# Mutating a minibinder against a Capnocytophaga outer membrane protein

The target is an outer membrane protein beta-barrel domain protein from Capnocytophaga.

Target sequence: MRTLLLLLFFPFLAKGQYVGLRTAYTFTNRVYHYGFVGVSNNSDPFYAGLSYYAGSHVGSHKGTIQFVPEIGAEFYALLFGMGISVNTHAITPRMGLSLANKYQIQAGYSLPLRNEATFNGFTLSVVINFFERMTPWKF

Starting binder sequence: SKEMERAILEFFIVLLPANDAVLEDMQDDLRAKLAKKEAELAEAREEGDGLKAAMLQFEVKRVKEDLVKIGNARQIFNAVIDEAKAELAEVNN

A model of the two together, with the target as the first chain:
Amino acid sequence: MRTLLLLLFFPFLAKGQYVGLRTAYTFTNRVYHYGFVGVSNNSDPFYAGLSYYAGSHVGSHKGTIQFVPEIGAEFYALLFGMGISVNTHAITPRMGLSLANKYQIQAGYSLPLRNEATFNGFTLSVVINFFERMTPWKF
Amino acid sequence: SKEMERAILEFFIVLLPANDAVLEDMQDDLRAKLAKKEAELAEAREEGDGLKAAMLQFEVKRVKEDLVKIGNARQIFNAVIDEAKAELAEVNN
């Protein structure tokens, strides 16, 4: 039990040295478009890194603004990566291509968690990350 | 198929230099940040502000570490670019 708990906590304790804004534009199989704004933490944006993020998709359906909060984890190495996210509609495994973990194109498949989920089936995202090296005295 | 292999290699030969350009921009930004921090460190030492100097020395160390990481990453990507070009030349023959 103790070893398993340490393994689950270790990625968060060894979290990234870079924090920043995550923006994205997501096309879903059932809803055309969502913008995304969130915060991200990355261990290494240059070669290979583990990234965690939290934020919300924002979209419009019949004149009503919808928010879909999401958390996710991703790993990118060289040009390729994979990840998983959880939002209020679905769990979405995804994979993609990246340039220095800054510009990314991701394809995923949303597995719905509720009836009439707008995240259901294939997704495509364009992601832009803005990272800053953390320093203790700037927080 | 050779046509599919050619298309994949051509795609990567375009994409890999774009990735290096992004890394070069990050490297240039860090080099500018390093010069600024080193100037601030020298100024703090001349003023005798030991706490500020210690904080700046830590920041300089971090920026230098990042420059090493970027340099290593660019070497790896350049090696992959060279391999992809060699493979494309072989496919085209």
């Amino acid at each position: 039990m103790r070893t398993l708990l340490l393994l689950l906590f270790f990625p968060f304790l060894a979290k990234g040295q870079y924090v920043g804004l995550r923006t994205a534009y997501t096309f879903t199989n059932r809803v055309y478009h969502y913008g995304f704004v969130g915060v991200s933490n990355n261990s290494d944006p240059f070669y290979a890194g583990l990234s965690y993020y939290a934020g919300s998709h924002v979209g419009s359906h019949k004149g009503t603004i919808q928010f879909v909060p999401e958390i996710g984890a991703e790993f990118y190495a060289l040009l390729f990566g994979m990840g998983i996210s959880v939002n209020t509609h679905a769990i979405t495994p995804r994979m993609g291509l990246s340039l220095a973990n800054k510009y990314q194109i991701q394809a995923g498949y949303s597995l719905p968690l509720r009836n009439e989920a707008t995240f259901n089936g294939f997704t495509l995202s364009v992601v832009i990350n803005f990272f800053e090296r953390m320093t203790p005295w700037k927080f | 198929s050779k046509e599919m292999e050619r298309a994949i290699l051509e795609f990567f030969i375009v994409l890999l230099p774009a990735n290096d350009a992004v890394l070069e921009d990050m490297q240039d930004d860090l080099r500018a940040k390093l010069a600024k921090k080193e100037a601030e460190l020298a100024e703090a030492r001349e003023e005798g502000d030991g706490l500020k100097a210690a904080m700046l020395q830590f920041e300089v160390k971090r920026v230098k570490e990042d420059l090493v990481k970027i340099g290593n990453a660019r070497q790896i990507f350049n090696a992959v670019i060279d391999e992809a070009k060699a493979e494309l030349a072989e496919v085209n023959n």

All structures, and every judgment of how a mutation affects binding, are computed rather than measured.

## Round 1: Met26 to Lys

Binder Met26, in helix 1, rests against target Phe46, Ala100 and Lys102. With lysine in its place, the variant is predicted to bind more strongly than the starting design and becomes the running best.

Lys26 still touches Phe46 and adds a hydrogen bond to the Ala100 backbone. Nearby, binder Ala18 meets target Leu99 and binder Val22 meets target Lys102. Lysine probably suits this site because its carbon chain can pack while its amine reaches a loop carbonyl.

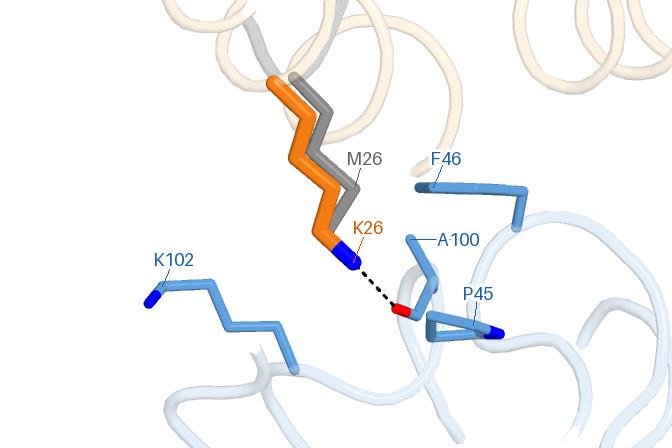
Met26 to Lys, with the old side chain gray, the new one orange, and target Pro45, Phe46, Ala100 and Lys102 blue. Here and below, any dashes link polar atoms that lie close in one sampled model; the description keeps to bonds found in a majority of the models.

## Round 2: Lys37 to Arg and Phe77 to Leu

Binder Lys37, in helix 1, lies near the like charge of target Lys138, while binder Phe77, in helix 2, touches target Leu78. Together the mutations leave predicted affinity about the same, and neither is carried forward.

Arginine retains the charge pairing and leucine still reaches Leu78, which may explain the tie. Elsewhere, binder Leu16 gains contact with Leu78 and binder Arg62 bonds to the backbone of target Met134, but binder Glu59 loses its hydrogen bond to target Trp137.

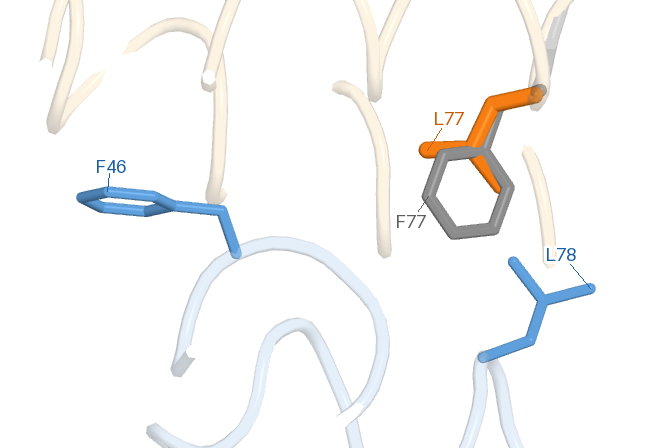
Phe77 to Leu, beside target Phe46 and Leu78.

## Round 3: Glu59 to Ser and Asp66 to Ile

In helix 2, binder Glu59 packs against and hydrogen-bonds to target Trp137. Binder Asp66 sits among target Tyr18, Phe46 and Arg133, with a hydrogen bond to the tyrosine and a salt bridge to the arginine. Introducing both mutations greatly decreases computed affinity.

The variant has no reliable modelled placement. Isoleucine can make neither of the polar bonds of Asp66, a plausible cause, although the shorter serine may also contribute.

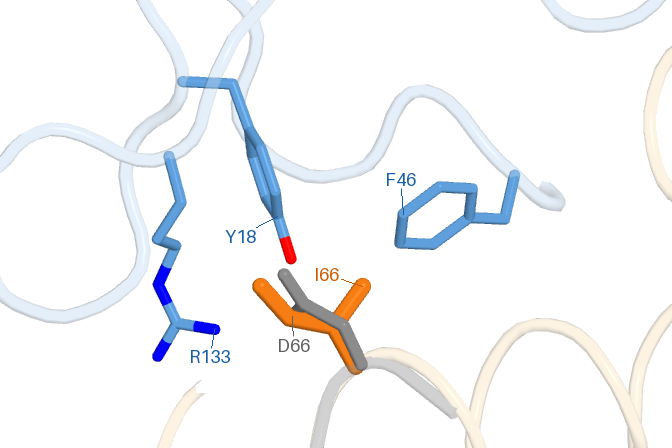
Asp66 to Ile, overlaid on the earlier design's pose, with target Tyr18, Phe46 and Arg133.

## Round 4: Phe12 to Trp and Leu16 to Phe

Binder Phe12 and Leu16, in helix 1, both touch target Leu79, and Phe12 also meets target Phe80. Engineered into the running best, the two mutations are expected to loosen binding sharply.

How this variant would sit on the target is uncertain. Both replacements are hydrophobic but larger, so crowding is a reasonable guess, though it cannot be assigned to either one.

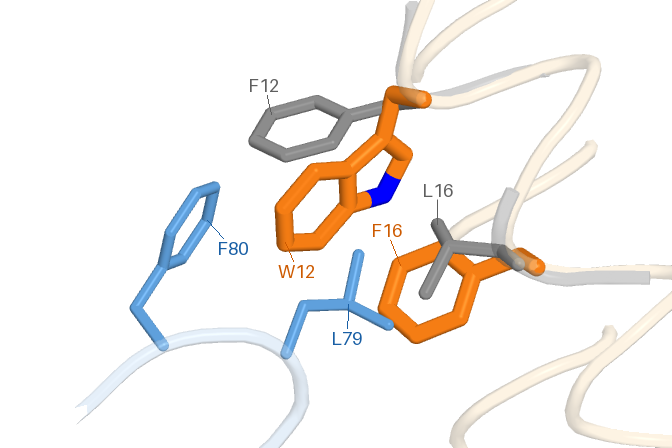
Phe12 to Trp and Leu16 to Phe, overlaid on the earlier pose, with target Leu79 and Phe80.

## Round 5: Leu16 to Phe and Lys69 to Leu

Binder Leu16 touches target Leu79. Binder Lys69, in helix 2, lies against target Phe46 and near the positive charge of target Arg133. Carrying both mutations, the binder falls far short of the running best in predicted binding.

No dependable complex emerges. Any benefit from removing a like charge is apparently outweighed by the ring at position 16, the loss of lysine's reach, or both.

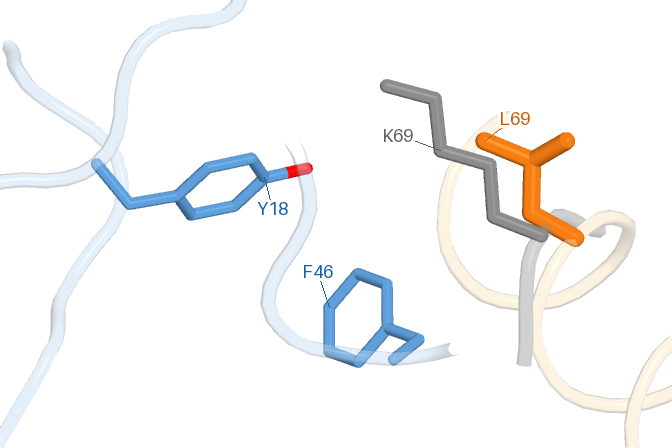
Lys69 to Leu, overlaid on the earlier pose, with target Tyr18 and Phe46.

## Round 6: Lys26 to Arg and Ile70 to Lys

Binder Lys26 and Ile70 meet target Phe46 from different helices, and Lys26 also bonds to the backbone of target Ala100. The double variant is dropped, as its modelled binding is far weaker.

Its contacts are too uncertain to interpret. A long, charged side chain at position 70 may be costly beside the aromatic ring, and arginine's broader tip may not fit where lysine's does.

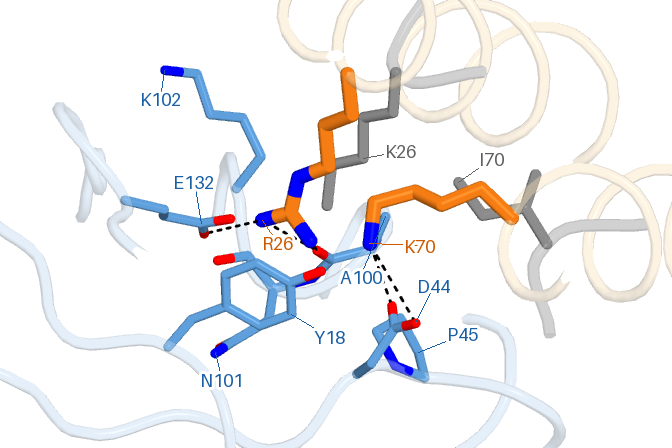
Lys26 to Arg and Ile70 to Lys, with target Tyr18, Asp44, Pro45, Ala100, Asn101, Lys102 and Glu132.

## Round 7: Leu23 to Lys and Ile70 to His

Binder Leu23, in helix 1, contacts target Phe46 and Ala100, and binder Ile70 shares the same phenylalanine. The variant is predicted to bind much less strongly than the running best.

The model settles on no convincing arrangement. Both mutations bring polar groups into nonpolar packing around Phe46, where they would probably give up water without gaining a partner.

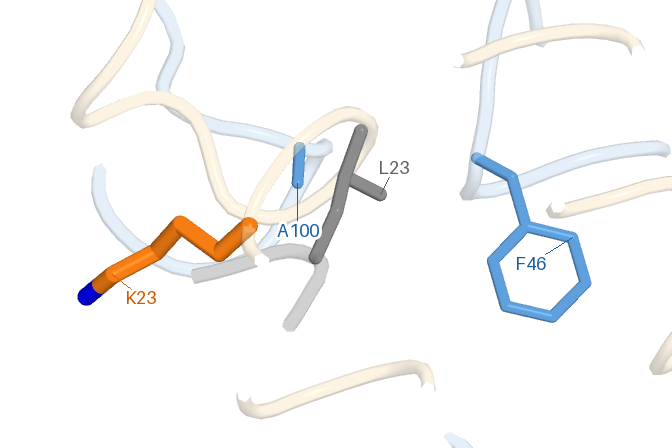
Leu23 to Lys, overlaid on the earlier pose, with target Phe46 and Ala100.

## Round 8: Leu23 to Ile and Lys37 to Trp

Binder Leu23 rests on target Phe46 and Ala100, while binder Lys37 neighbors target Lys138. The effect of these mutations is to lower expected affinity substantially.

Trp37 packs against target Thr135 and Trp137, but Ile23 only grazes leucine's former partners. Binder Phe11 loses target Phe80 and Leu97, binder Ala18 loses target Leu99, and binder Asp29 approaches the like charge of target Glu132. New contacts from binder Leu30 to Phe46 and binder Leu56 to Trp137 evidently do not compensate. Helix 1 seems to shift, and either mutation could be responsible.

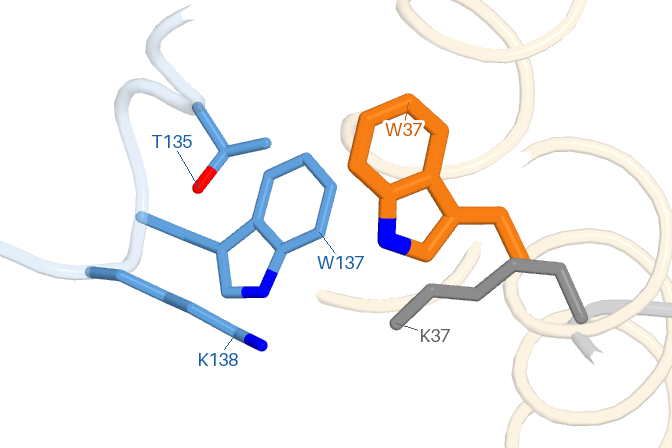
Lys37 to Trp, beside target Thr135, Trp137 and Lys138.

## Round 9: Glu59 to Tyr

Binder Glu59 lies against target Trp137 and forms a hydrogen bond with it. Introducing tyrosine decreases predicted affinity.

Tyr59 touches target Thr135 and Trp137 but lacks the hydrogen bond. The salt bridge from binder Glu65 to target Arg133 also disappears. These polar losses appear to outweigh both the added packing and the separation of binder Lys37 from target Lys138.

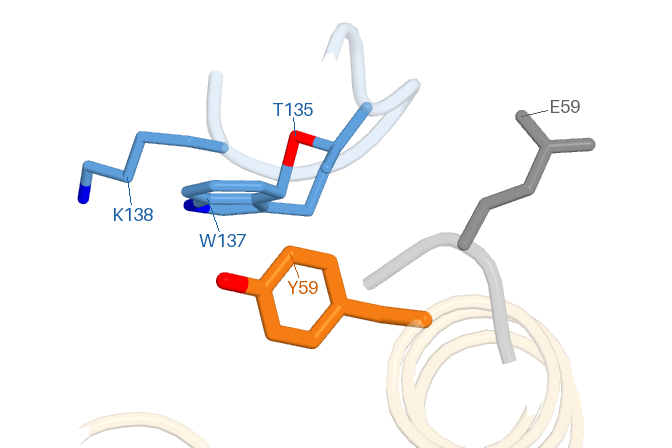
Glu59 to Tyr, beside target Thr135, Trp137 and Lys138.

## Round 10: Leu15 to Val and Lys69 to Val

Binder Leu15, in helix 1, touches target Leu79, and binder Lys69 touches target Phe46. Placed in the running best, the two valines loosen modelled binding severely.

The binder's position is left unresolved. Valine is shorter than either original residue and less favorable in a helix, so both reach and helix stability may suffer.

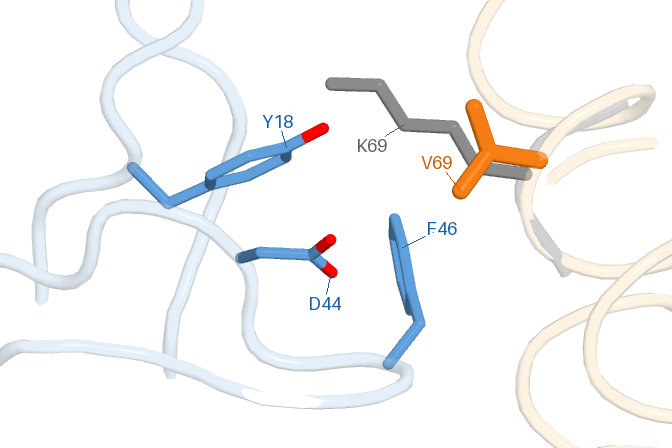
Lys69 to Val, overlaid on the earlier pose, with target Tyr18, Asp44 and Phe46.

## Round 11: Asn19 to Glu

Binder Asn19, in helix 1, contacts target Leu79 and Leu99 and hydrogen-bonds to the backbone of target Ala100. The binder carrying glutamate underperforms the running best in computed binding.

Glu19 keeps a backbone hydrogen bond and extends its packing to target Leu78 and Ala100, while binder Asp66 stops packing against target Arg133. The contacts alone do not explain the decline. One possibility is the cost of holding a negative charge among leucines.

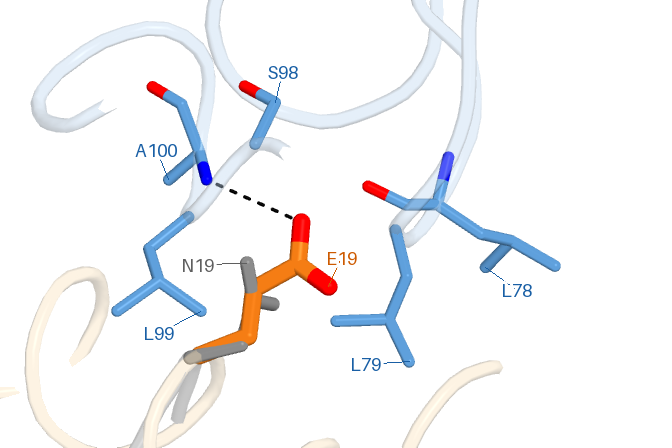
Asn19 to Glu, beside target Leu78, Leu79, Ser98, Leu99 and Ala100.

## Round 12: Lys69 to Gly

Binder Lys69 lies against target Phe46, close to target Arg133. The glycine variant is set aside, with far weaker predicted binding.

There is no trustworthy structure to inspect, but this single mutation shows that the position matters in itself. Glycine has no side chain to offer Phe46 and tends to destabilize helices, and either effect could account for the loss.

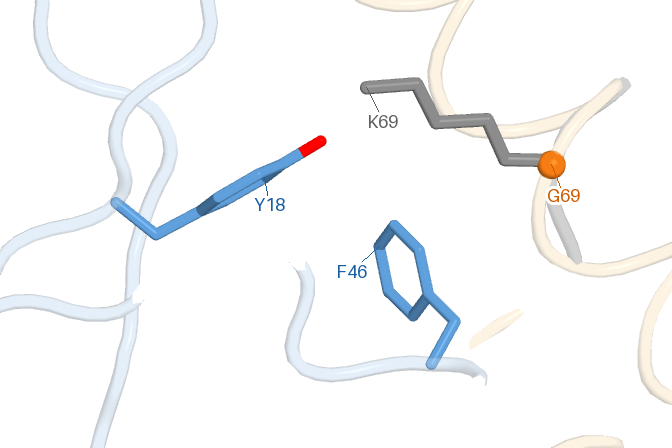
Lys69 to Gly, overlaid on the earlier pose, with target Tyr18 and Phe46.

## Round 13: Lys26 to Leu and Lys69 to Trp

Both binder lysines touch target Phe46, and Lys26 also bonds to the backbone of target Ala100. The variant is expected to bind far less strongly than the running best.

No clear binding mode is found. Leucine's side chain cannot donate the hydrogen bond, and tryptophan may be too bulky for position 69. The two effects cannot be separated here.

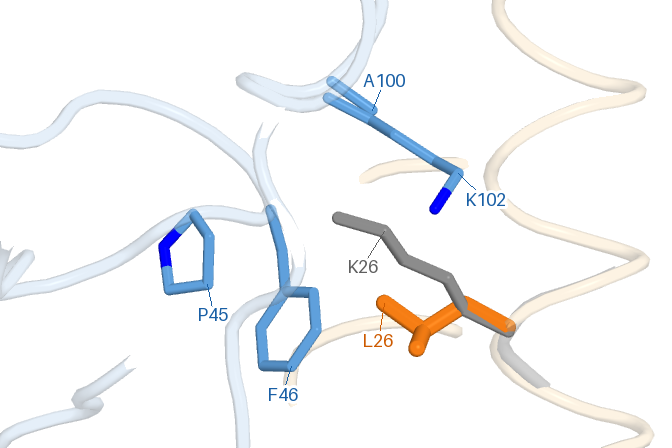
Lys26 to Leu, overlaid on the earlier pose, with target Pro45, Phe46, Ala100 and Lys102.

## Round 14: Glu65 to Asp and Asp66 to Leu

Binder Glu65 and Asp66, neighbors in helix 2, both form salt bridges with target Arg133, and Asp66 also bonds to target Tyr18. This pair of mutations lowers predicted affinity steeply.

The modelled complex is unreliable. Shortening one acid and removing the other probably leaves Arg133 poorly paired, and leucine offers Tyr18 no polar partner.

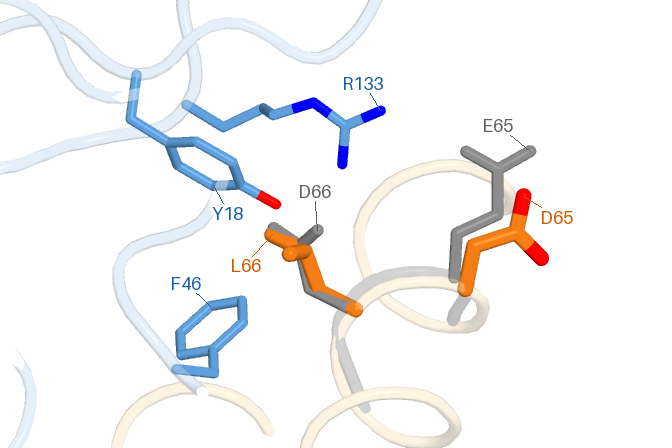
Glu65 to Asp and Asp66 to Leu, overlaid on the earlier pose, with target Tyr18, Phe46 and Arg133.

## Round 15: Glu59 to Asn and Asp66 to Leu

Binder Glu59 engages target Trp137, while binder Asp66 engages target Tyr18, Phe46 and Arg133. Introducing asparagine and leucine greatly decreases computed affinity.

The variant cannot be placed with confidence. As in rounds 3 and 14, a hydrophobic residue replaces Asp66. That common feature points to the aspartate, although none of these variants changes it alone.

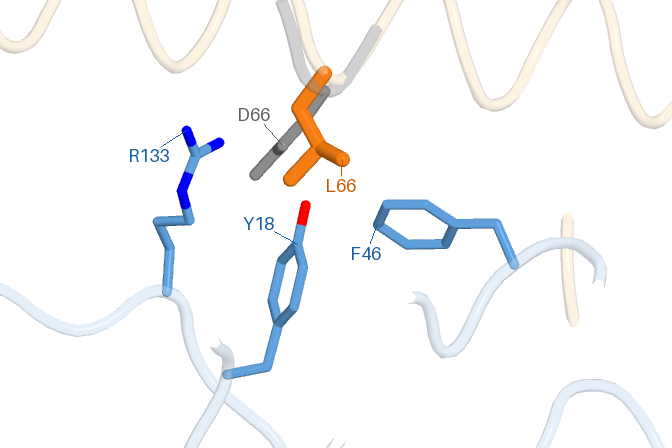
Asp66 to Leu, overlaid on the earlier pose, with target Tyr18, Phe46 and Arg133.

## Round 16: Ala73 to Ile

Binder Ala73, in helix 2, sits against target Phe46. Engineered into the running best, isoleucine is predicted to loosen binding drastically.

The new contacts remain uncertain. Since a methyl group already reaches the target, the helix probably passes too close to admit a larger, branched side chain.

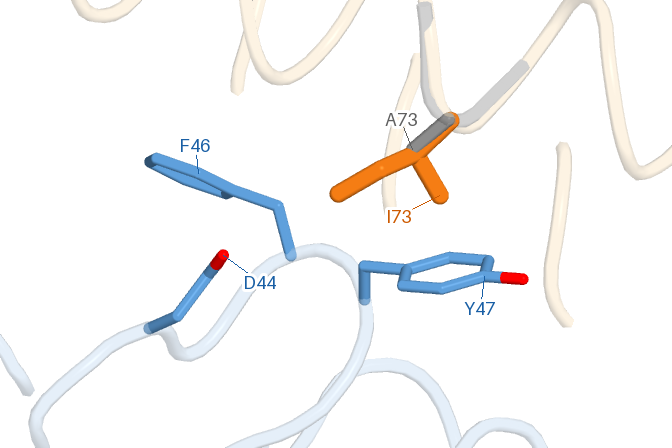
Ala73 to Ile, overlaid on the earlier pose, with target Asp44, Phe46 and Tyr47.

## Round 17: Ala18 to Tyr and Lys69 to Val

Binder Ala18, in helix 1, touches target Leu99, and binder Lys69 touches target Phe46. With both mutations, the binder trails the running best by a wide margin in modelled binding.

No well-defined complex results. Tyrosine may crowd Leu99, but every replacement of Lys69 so far accompanies a large loss, so the valine might be enough.

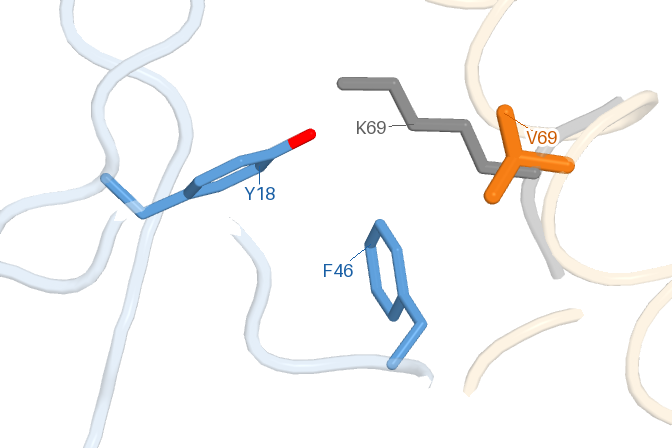
Lys69 to Val, overlaid on the earlier pose, with target Tyr18 and Phe46.

## Round 18: Arg62 to Leu and Ile70 to Ala

In helix 2, binder Arg62 presses against target Arg133 despite their shared positive charge, and binder Ile70 touches target Phe46. The double variant is kept: it is predicted to bind better and becomes the running best.

Leu62 preserves the packing against Arg133 without the repulsion. Ala70 still touches Phe46, and binder Leu30 now reaches that ring too. Charge relief and extra room around Phe46 are both plausible reasons, and neither mutation can take sole credit.

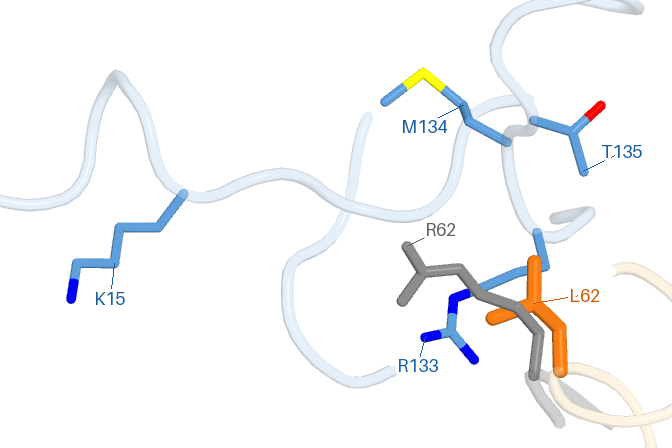
Arg62 to Leu, beside target Lys15, Arg133, Met134 and Thr135.

## Round 19: Phe12 to Leu and Phe77 to Thr

In the new running best, binder Phe12 contacts target Leu79 and Phe80, and binder Phe77 contacts target Tyr47 and Leu78. The variant is computed to bind more strongly, and both mutations are carried forward.

Leu12 retains only Phe80, and Thr77 just brushes Leu78, while binder Leu16 gains contact with Leu78. These contacts do not readily explain the gain. Perhaps the smaller side chains let the helices settle more comfortably against this loop.

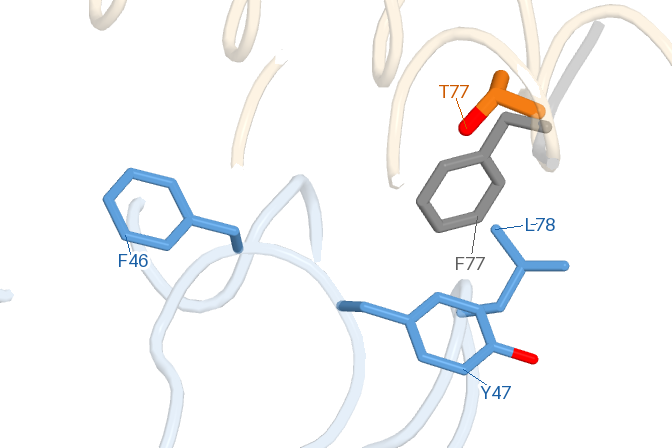
Phe77 to Thr, beside target Phe46, Tyr47 and Leu78.

## The resulting design

The round 19 variant is the best overall, with far better predicted binding than the start. It carries Phe12 to Leu, Met26 to Lys, Arg62 to Leu, Ile70 to Ala and Phe77 to Thr.

Final binder sequence: SKEMERAILEFLIVLLPANDAVLEDKQDDLRAKLAKKEAELAEAREEGDGLKAAMLQFEVKLVKEDLVKAGNARQITNAVIDEAKAELAEVNN

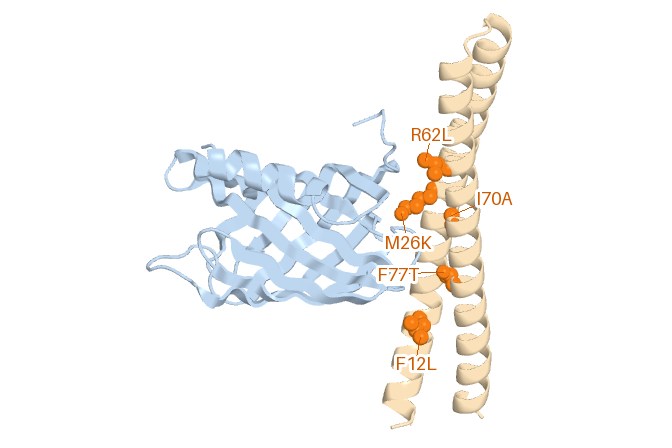
The whole final complex, with the target pale blue, the binder pale orange, and side chains that differ from the start as orange spheres.

## What this target wants from a binder

The predictions favor a close, uncrowded fit around target Phe46, supplied by binder Leu23, Lys26, Leu30, Asp66, Lys69, Ala70 and Ala73. Small side chains suit positions 70 and 73. The lysines combine packing with hydrogen bonds: in the final model, Lys26 reaches the backbone of target Pro45 and Ala100, and Lys69 reaches target Gln17 and Tyr18.

Along helix 1, the favored pattern is nonpolar residues at binder positions 11, 12, 15, 16, 18 and 22, covering target Leu78, Leu79, Phe80, Leu97 and Leu99, with neutral binder Asn19 bonding to the target backbone. Binder positions 12 and 77 need no aromatic ring. At the polar end, the predictions favor binder Glu59 against target Trp137, and binder Glu65, Asp66 and an uncharged Leu62 around target Arg133.

The clearest things to avoid, each tested alone, are isoleucine at binder position 73, glycine at 69, glutamate at 19 and tyrosine at 59. Paired mutations also argue, less directly, against hydrophobic replacements for Asp66, added bulk at 12 and 16, and large polar side chains at 23 and 70.